Interviewer: The target is an SDR family oxidoreductase from Actinomycetes: MGGRAGLIAAIDDDTVDALLATNIRAPHVLVAALAPGMAERGSGHIVNIGSWMARVGVPFMALYPATKAAVEQLTRAWAAEYGHRGIRVVTVAPGATATPGNADSADVLAAMTSGTPAGIPVQPVDIARAVRWVVSDQAAFVTGGTIDVDGGIASTRLS

The starting design is a 69-residue minibinder: MRVKVKDKSGEEFTLLGGKLEEDKVTQTLEDEDGEKYEVTADIAEANNVIIFDEDGDIKQPYPDYEVID

Folding the sequences together gives this model.
């Protein structure tokens, strides 16, 4: 009887520590340092960068998406804590995004996005525009939630 | 409030502030001697948090820097 070995995503301890430090500890330390002053002044915005991967299960990846889900909860908690002080807190959750850091993976990015409503990867400017909007006066009642900038990757299935 | 970051070699900097222009985040760092440096990254690669403080100031660690205080 032939068995198939499943792929097991394995990351070493240094990678675990780096993910937690970057994606969870850093937002916490920054907000703890800066939000009290913002609250005292009565204004400010906190934009957590999430990911479409926090919203769906992706095989062979668990910890990175889990840290981005934790970020969504930090957004809810901070919005509740600081909202009365004039601070809005929003997660912006990019889809599969074409960056300088993944330029050598363009074929993978195209494959991930070709079946989505947008059909193409997100560009950094798409994220920047959403960030500018959420911190603008036009988004005054947008707080505590997540804004998906992902071309539909997290919320749709075309086939 | 002063936010401290360190690079991969362990050198520490004070994060003074930054700005978002188009899709780039540029942040100013100050070393212990008071010398100022600018670091720029695509907003998509600076992937944890962006804080818009008074004066439109942005605090976000560049991916190669760790927040320490």
């Amino acid at each position: 009887m032939g068995g198939r070995a499943g792929l097991i995503a394995a990351i070493d301890d240094d990678t675990v520590d780096a993910l937690l430090a970057t994606n969870i500890r850093a937002p916490h330390v920054l907000v703890a340092a800066l939000a009290p002053g913002m609250a005292e002044r009565g204004s400010g915005h906190i934009v957590n960068i999430g990911s479409w991967m926090a919203r769906v299960g992706v095989p062979f990846m668990a910890l990175y998406p889990a840290t981005k889900a934790a970020v969504e909860q930090l957004t809810r908690a901070w919005a509740a804590e600081y909202g009365h002080r004039g601070i809005r807190v929003v997660t912006v959750a990019p889809g599969a995004t074409a960056t300088p850091g993944n330029a050598d993976s363009a074929d993978v990015l195209a494959a991930m996005t070709s079946g989505t409503p947008a059909g193409i990867p997100v560009q950094p400017v798409d994220i920047a525009r959403a960030v500018r909007w959420v911190v603008s006066d036009q988004a005054a009642f947008v707080t505590g939630g997540t804004i998906d900038v992902d071309g539909g990757i997290a919320s749709t299935r075309l086939s | 409030m002063r936010v401290k970051v360190k690079d991969k070699s362990g050198e520490e900097f004070t994060l003074l502030g930054g700005k978002l222009e188009e899709d780039k985040v540029t942040q100013t760092l100050e070393d212990e001697d008071g010398e100022k440096y600018e670091v720029t990254a695509d907003i998509a690669e600076a992937n944890n948090v962006i804080i818009f403080d008074e004066d439109g100031d942005i605090k976000q660690p560049y991916p190669d820097y760790e927040v320490i205080d």

How does it sit?

Designer: The binder's Ile50 and Phe52 pair backbones with target Val47 and His45, while its Ile51 rests against target Leu30, Val31, Leu34 and Met38. The preceding binder loop reaches target Lys68, Thr99 and Pro124. All structures and binding effects here come from computation, not measurement.

Interviewer: The first step gives the binder aspartate in place of Asn47, proline in place of Phe52 and phenylalanine in place of Glu54. What happens?

Designer: The originals bond to target Lys68, His45 and Arg41, respectively. Computed binding goes down. Proline cannot donate the backbone hydrogen bond to His45, and the Arg41 salt bridges disappear; both probably contribute.

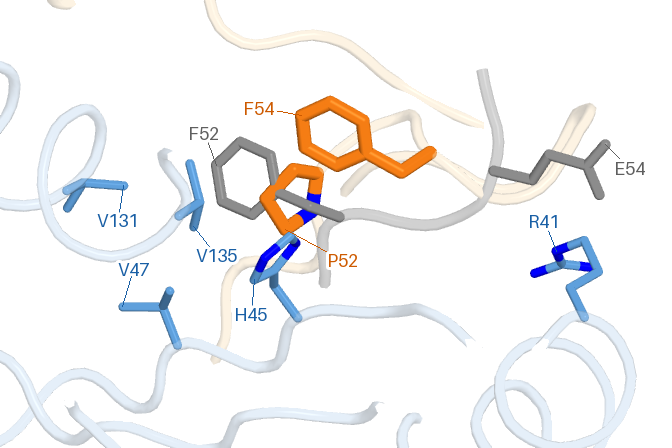
Proline and phenylalanine at binder 52 and 54 near target Arg41 and His45, with old side chains gray, new ones orange and target residues blue. These views use one predicted model apiece and draw its polar contacts as dashes; a bond that most other predictions lack is treated as absent in the text.

Interviewer: And phenylalanine in place of Ile43, valine in place of Ala44 and serine in place of Ile51?

Designer: Ile43 and Ala44 touch target Pro124; Ile51 covers the target's Leu30 helix. The variant ranks lower. Valine gains contacts, but serine reaches only target Ile46, likely leaving that hydrophobic helix poorly covered.

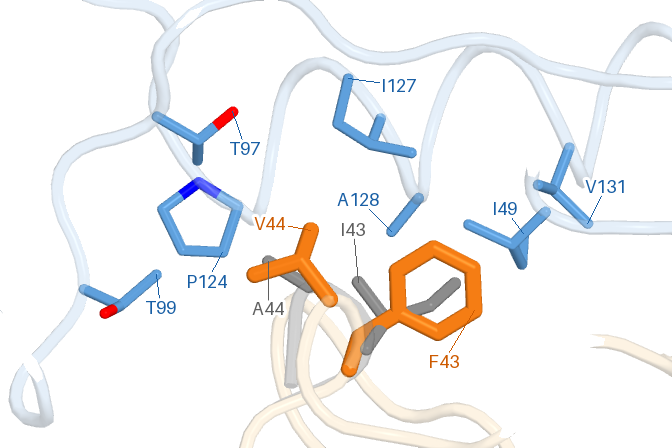
Phenylalanine and valine at binder 43 and 44, near target Pro124 and Ile127.

Interviewer: What about glutamine in place of Leu20, lysine in place of Asn48 and aspartate in place of Glu54?

Designer: The originals bond to target Arg132, Thr22 and Arg41. The modelled interaction weakens. Each replacement still touches its partner without that bond, and new hydrogen bonds to target Ala128 and Ser43 apparently don't compensate.

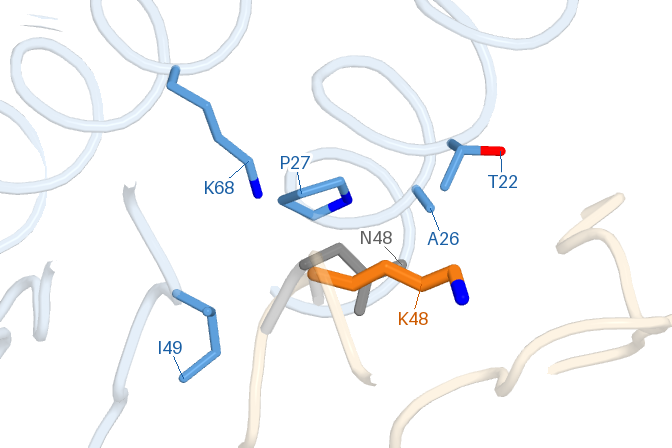
Lysine at binder 48, near target Thr22 and Ile49.

Interviewer: Serine in place of Phe52, valine in place of Asp53 and aspartate in place of Glu54?

Designer: Phe52 lies against target His45, Val47, Val131 and Val135; both acids pair with target Arg41. The calculation disfavors this. Serine keeps the strand pairing but little packing, and valine forfeits a salt bridge; either could matter.

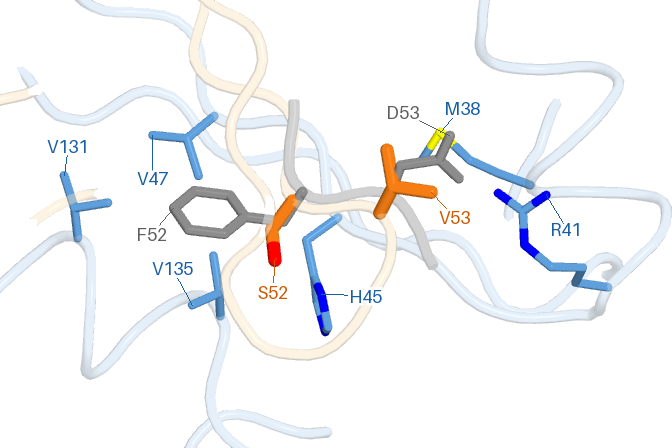
Serine and valine at binder 52 and 53, near target Arg41 and Val135.

Interviewer: Leucine in place of Asn48, tyrosine in place of Asp53 and phenylalanine in place of Lys59?

Designer: The originals contact target Thr22, Arg41 and Leu34. Computed binding holds about level. The Thr22 bond, Asp53's salt bridge and position 59's contact vanish, perhaps offset by tyrosine meeting target Met38 and binder Asn47 bonding to target Asn23.

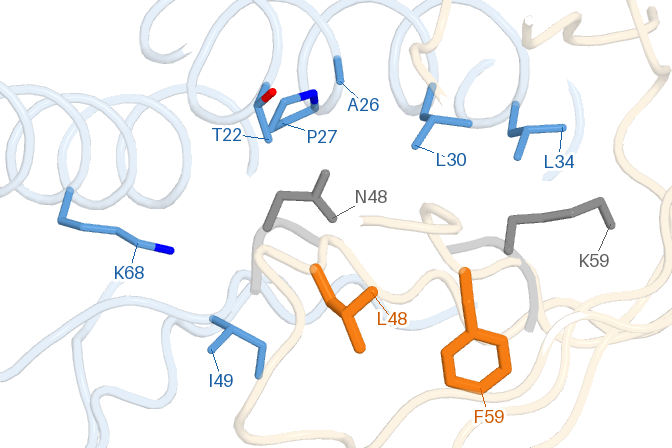
Leucine and phenylalanine at binder 48 and 59, with target Thr22 and Leu34.

Interviewer: How about aspartate in place of Glu22, glutamate in place of Asn47 and glutamine in place of Val67?

Designer: Their backbones bond to target Arg132, Lys68 and Arg25. This ranks far lower. Of those bonds, only the one to Lys68 survives, suggesting that the outlying loops lose their hold.

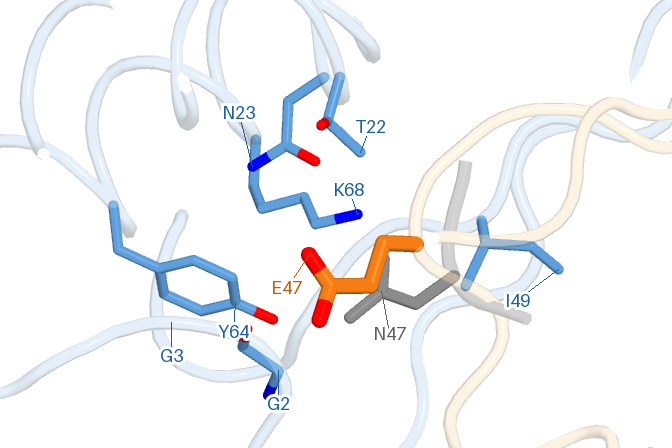
Glutamate at binder 47, near target Tyr64 and Lys68.

Interviewer: Aspartate in place of both Glu21 and Glu45, with proline in place of Ile50?

Designer: Glu21 grazes target Arg132, Glu45 bonds to target Thr99 and Gly101, and Ile50 pairs with target Val47. Computed binding drops sharply. The binder shifts, losing bonds to target Val47, Ile49 and Gly101. Proline disrupting the strand pairing is a likely cause.

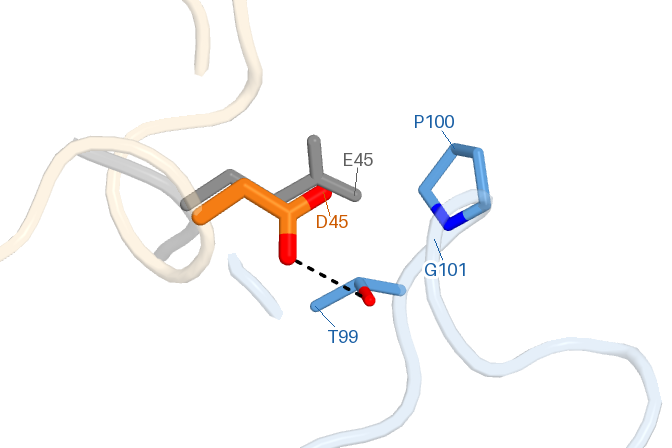
Aspartate at binder 45, near target Thr99 and Gly101.

Interviewer: What does tyrosine in place of Lys59 do?

Designer: Lys59 leans on target Leu34. The mutation is predicted to stabilize the complex, and this design replaces the start as the running best. Tyrosine keeps that contact, and its ring may cover leucine better. Binder Asp55 also takes over Asp53's salt bridge to target Arg41.

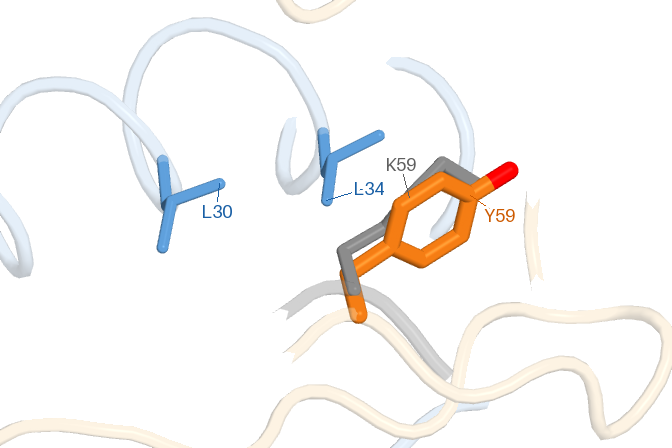
Tyrosine at binder 59, near target Leu30 and Leu34.

Interviewer: On that design, isoleucine in place of Ala44?

Designer: Alanine touches only target Pro124. Computed binding goes down. Isoleucine adds target Thr97 and Thr99, so the contacts don't explain the decline.

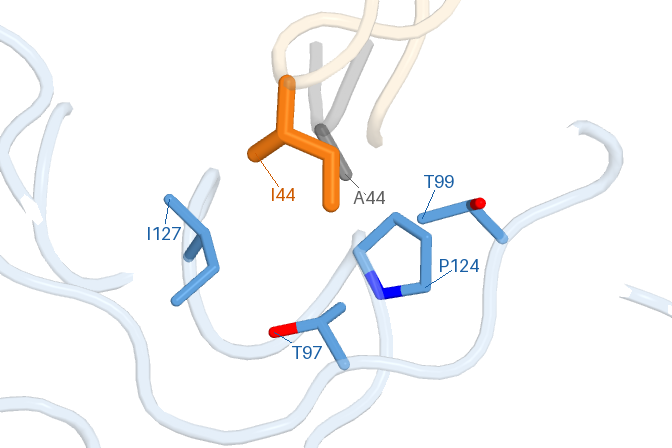
Isoleucine at binder 44, near target Thr97, Thr99 and Pro124.

Interviewer: Asparagine in place of Asp42, leucine in place of Glu45 and lysine in place of Glu54?

Designer: The originals contact target Pro100, Thr99 and Arg41. The ranking hardly moves, so the running best stays. Leucine and lysine largely disengage, but asparagine adds target Pro124 and binder Asp53 regains its salt bridge, possibly compensating.

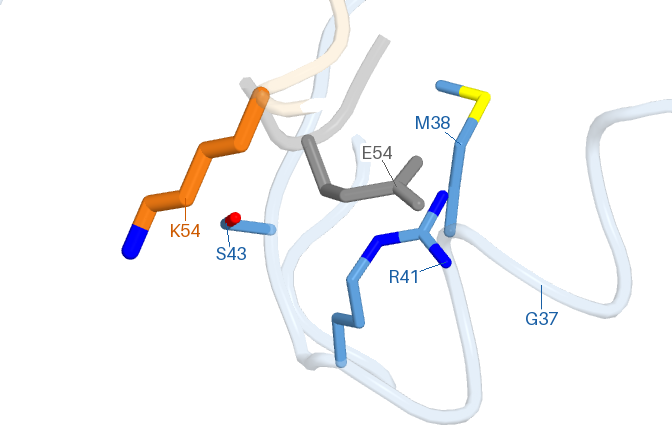
Lysine at binder 54, near target Arg41 and Ser43.

Interviewer: And methionine in place of Ala44, glutamine in place of Ile51 and leucine in place of Glu54?

Designer: Those positions meet the target's Pro124, Leu30 helix and Arg41. This step is predicted to destabilize the complex. Methionine packs more widely, but polar glutamine nearly leaves the helix and leucine cannot form a salt bridge, plausibly costing more.

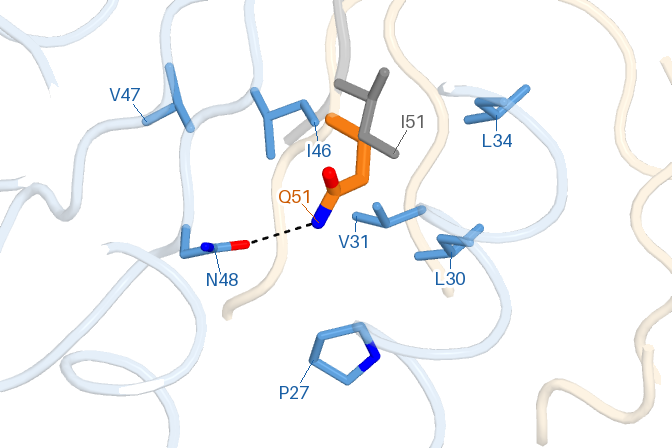
Glutamine at binder 51, near target Leu30, Val31 and Leu34.

Interviewer: Serine in place of Gly17, aspartate in place of Asn47 and glutamate in place of Phe52?

Designer: Gly17 has no lasting contact, Asn47 meets target Thr22 and Lys68, and Phe52 pairs with target His45. The modelled interaction strengthens, and all three mutations carry forward. Aspartate adds a salt bridge to Lys68 and a hydrogen bond to target Tyr64; glutamate keeps the pairing and adds a hydrogen bond to His45. Either acid could be responsible.

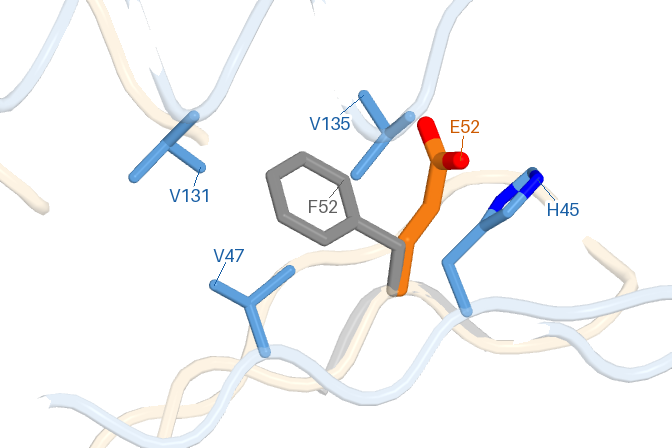
Glutamate at binder 52, near target His45 and Val135.

Interviewer: What about valine in place of Leu16?

Designer: Leu16 makes no consistent target contact. Computed binding is essentially unchanged, presumably because valine makes none either. Leucine stays.

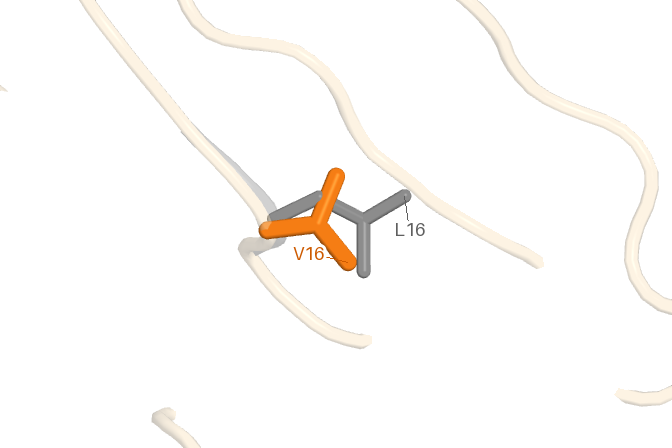
Valine at binder 16, with no target residue close enough to draw.

Interviewer: Isoleucine in place of Ala44, aspartate in place of Glu45 and proline in place of Tyr62?

Designer: Ala44 touches target Pro124, Glu45 holds the target's Thr99 loop, and Tyr62 has no regular partner. The calculation disfavors the combination. Isoleucine gains contacts, but the shorter aspartate lets go and binder Asp47 loses its hydrogen bonds, which may explain it.

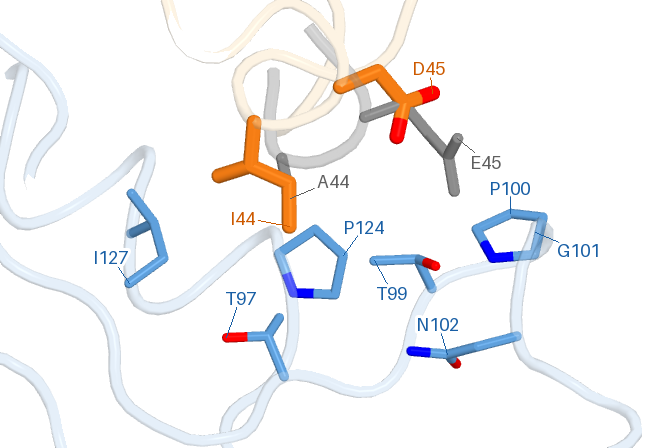
Isoleucine and aspartate at binder 44 and 45, near target Thr99 and Pro124.

Interviewer: And isoleucine in place of Ala44, valine in place of Pro61 and proline in place of Tyr62?

Designer: Ala44 and Tyr62 start as before; Pro61 touches target Ala26 and Leu30. This ranks higher and becomes the running best. Isoleucine nestles among target Pro94, Thr97, Thr99, Pro124 and Ile127, valine keeps Leu30, and Pro62 stays unengaged. The wider packing, with binder Glu45 retained, may help, but isoleucine alone ranked lower earlier, so no single mutation earns the credit.

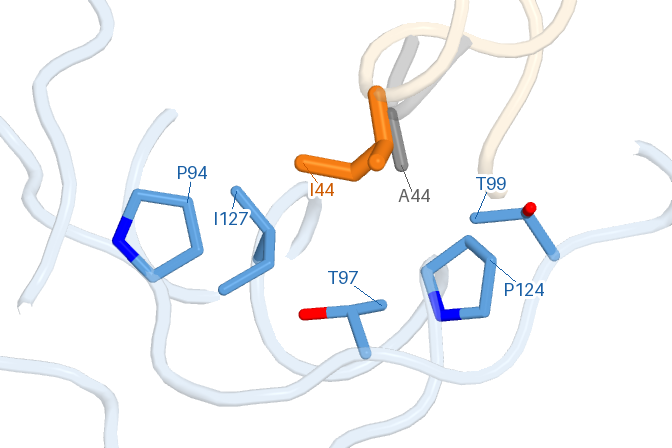
Isoleucine at binder 44, near target Pro94, Thr97 and Ile127.

Interviewer: Tyrosine in place of the binder's Asn48?

Designer: Asparagine hydrogen-bonds to the backbone of target Thr22. The modelled interaction gets much weaker. Tyrosine lies against target Thr22 and Ala26 without that bond, and binder Asp47 loses its hydrogen bonds, suggesting that the ring displaces the loop.

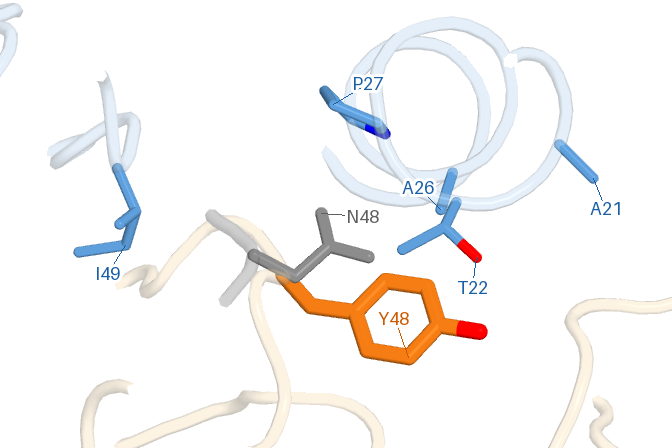
Tyrosine at binder 48, near target Thr22 and Ala26.

Interviewer: Asparagine in place of Asp47?

Designer: Aspartate engages target Tyr64 and Lys68. Computed binding falls steeply. Neutral asparagine leaves both for the backbone of target Thr22. This isolated reversal suggests that the negative charge matters in this design.

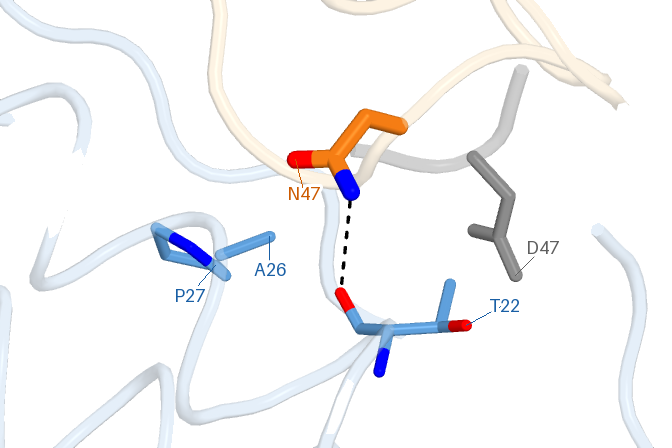
Asparagine at binder 47 near target Thr22, with the old binder laid onto the new pose.

Interviewer: Leucine in place of Asp23?

Designer: Asp23 sits against target Pro124 and Val125. The calculation strongly disfavors the mutation. No reliable placement emerges, so contacts cannot explain why.

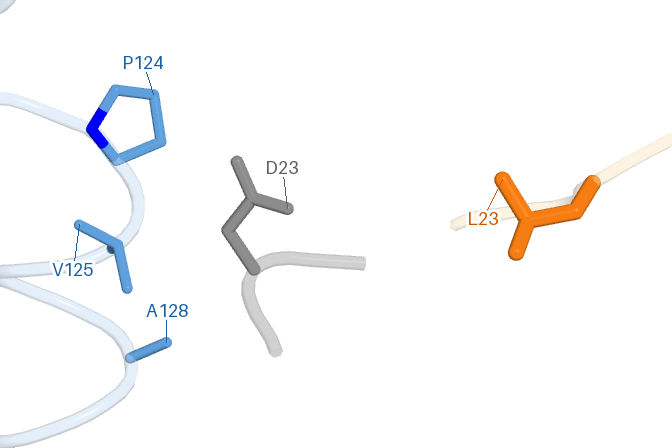
Leucine at binder 23, laid onto the earlier pose near target Pro124 and Val125.

Interviewer: Which design ranks highest overall?

Designer: The one carrying Ser17, Ile44, Asp47, Glu52, Tyr59, Val61 and Pro62, with computed binding far above the start: MRVKVKDKSGEEFTLLSGKLEEDKVTQTLEDEDGEKYEVTADIIEADNVIIEDEDGDIYQVPPDYEVID

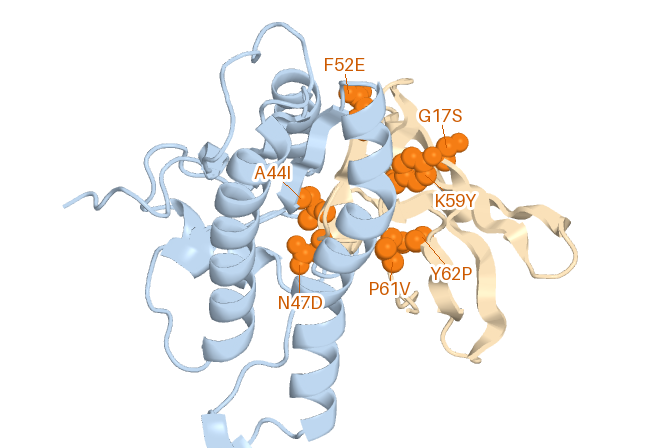
The final complex, target pale blue and binder pale orange, with side chains that differ from the start as orange spheres.

Interviewer: What does this target want from a binder?

Designer: The predictions favor a strand whose positions 50 and 52 pair with target Val47 and His45, with hydrophobic Ile51 against the target's Leu30 helix; position 52 can take glutamate. Single mutations support binder Asp47 beside target Lys68, a compact hydrogen-bonding Asn48, Tyr59 on target Leu34, and Asp23 by target Pro124. Isoleucine at binder 44 is favored only in combination.

They disfavor tyrosine at binder 48 and leucine at 23 and, on evidence from combined mutations only, proline in the pairing strand or a polar side chain at 51.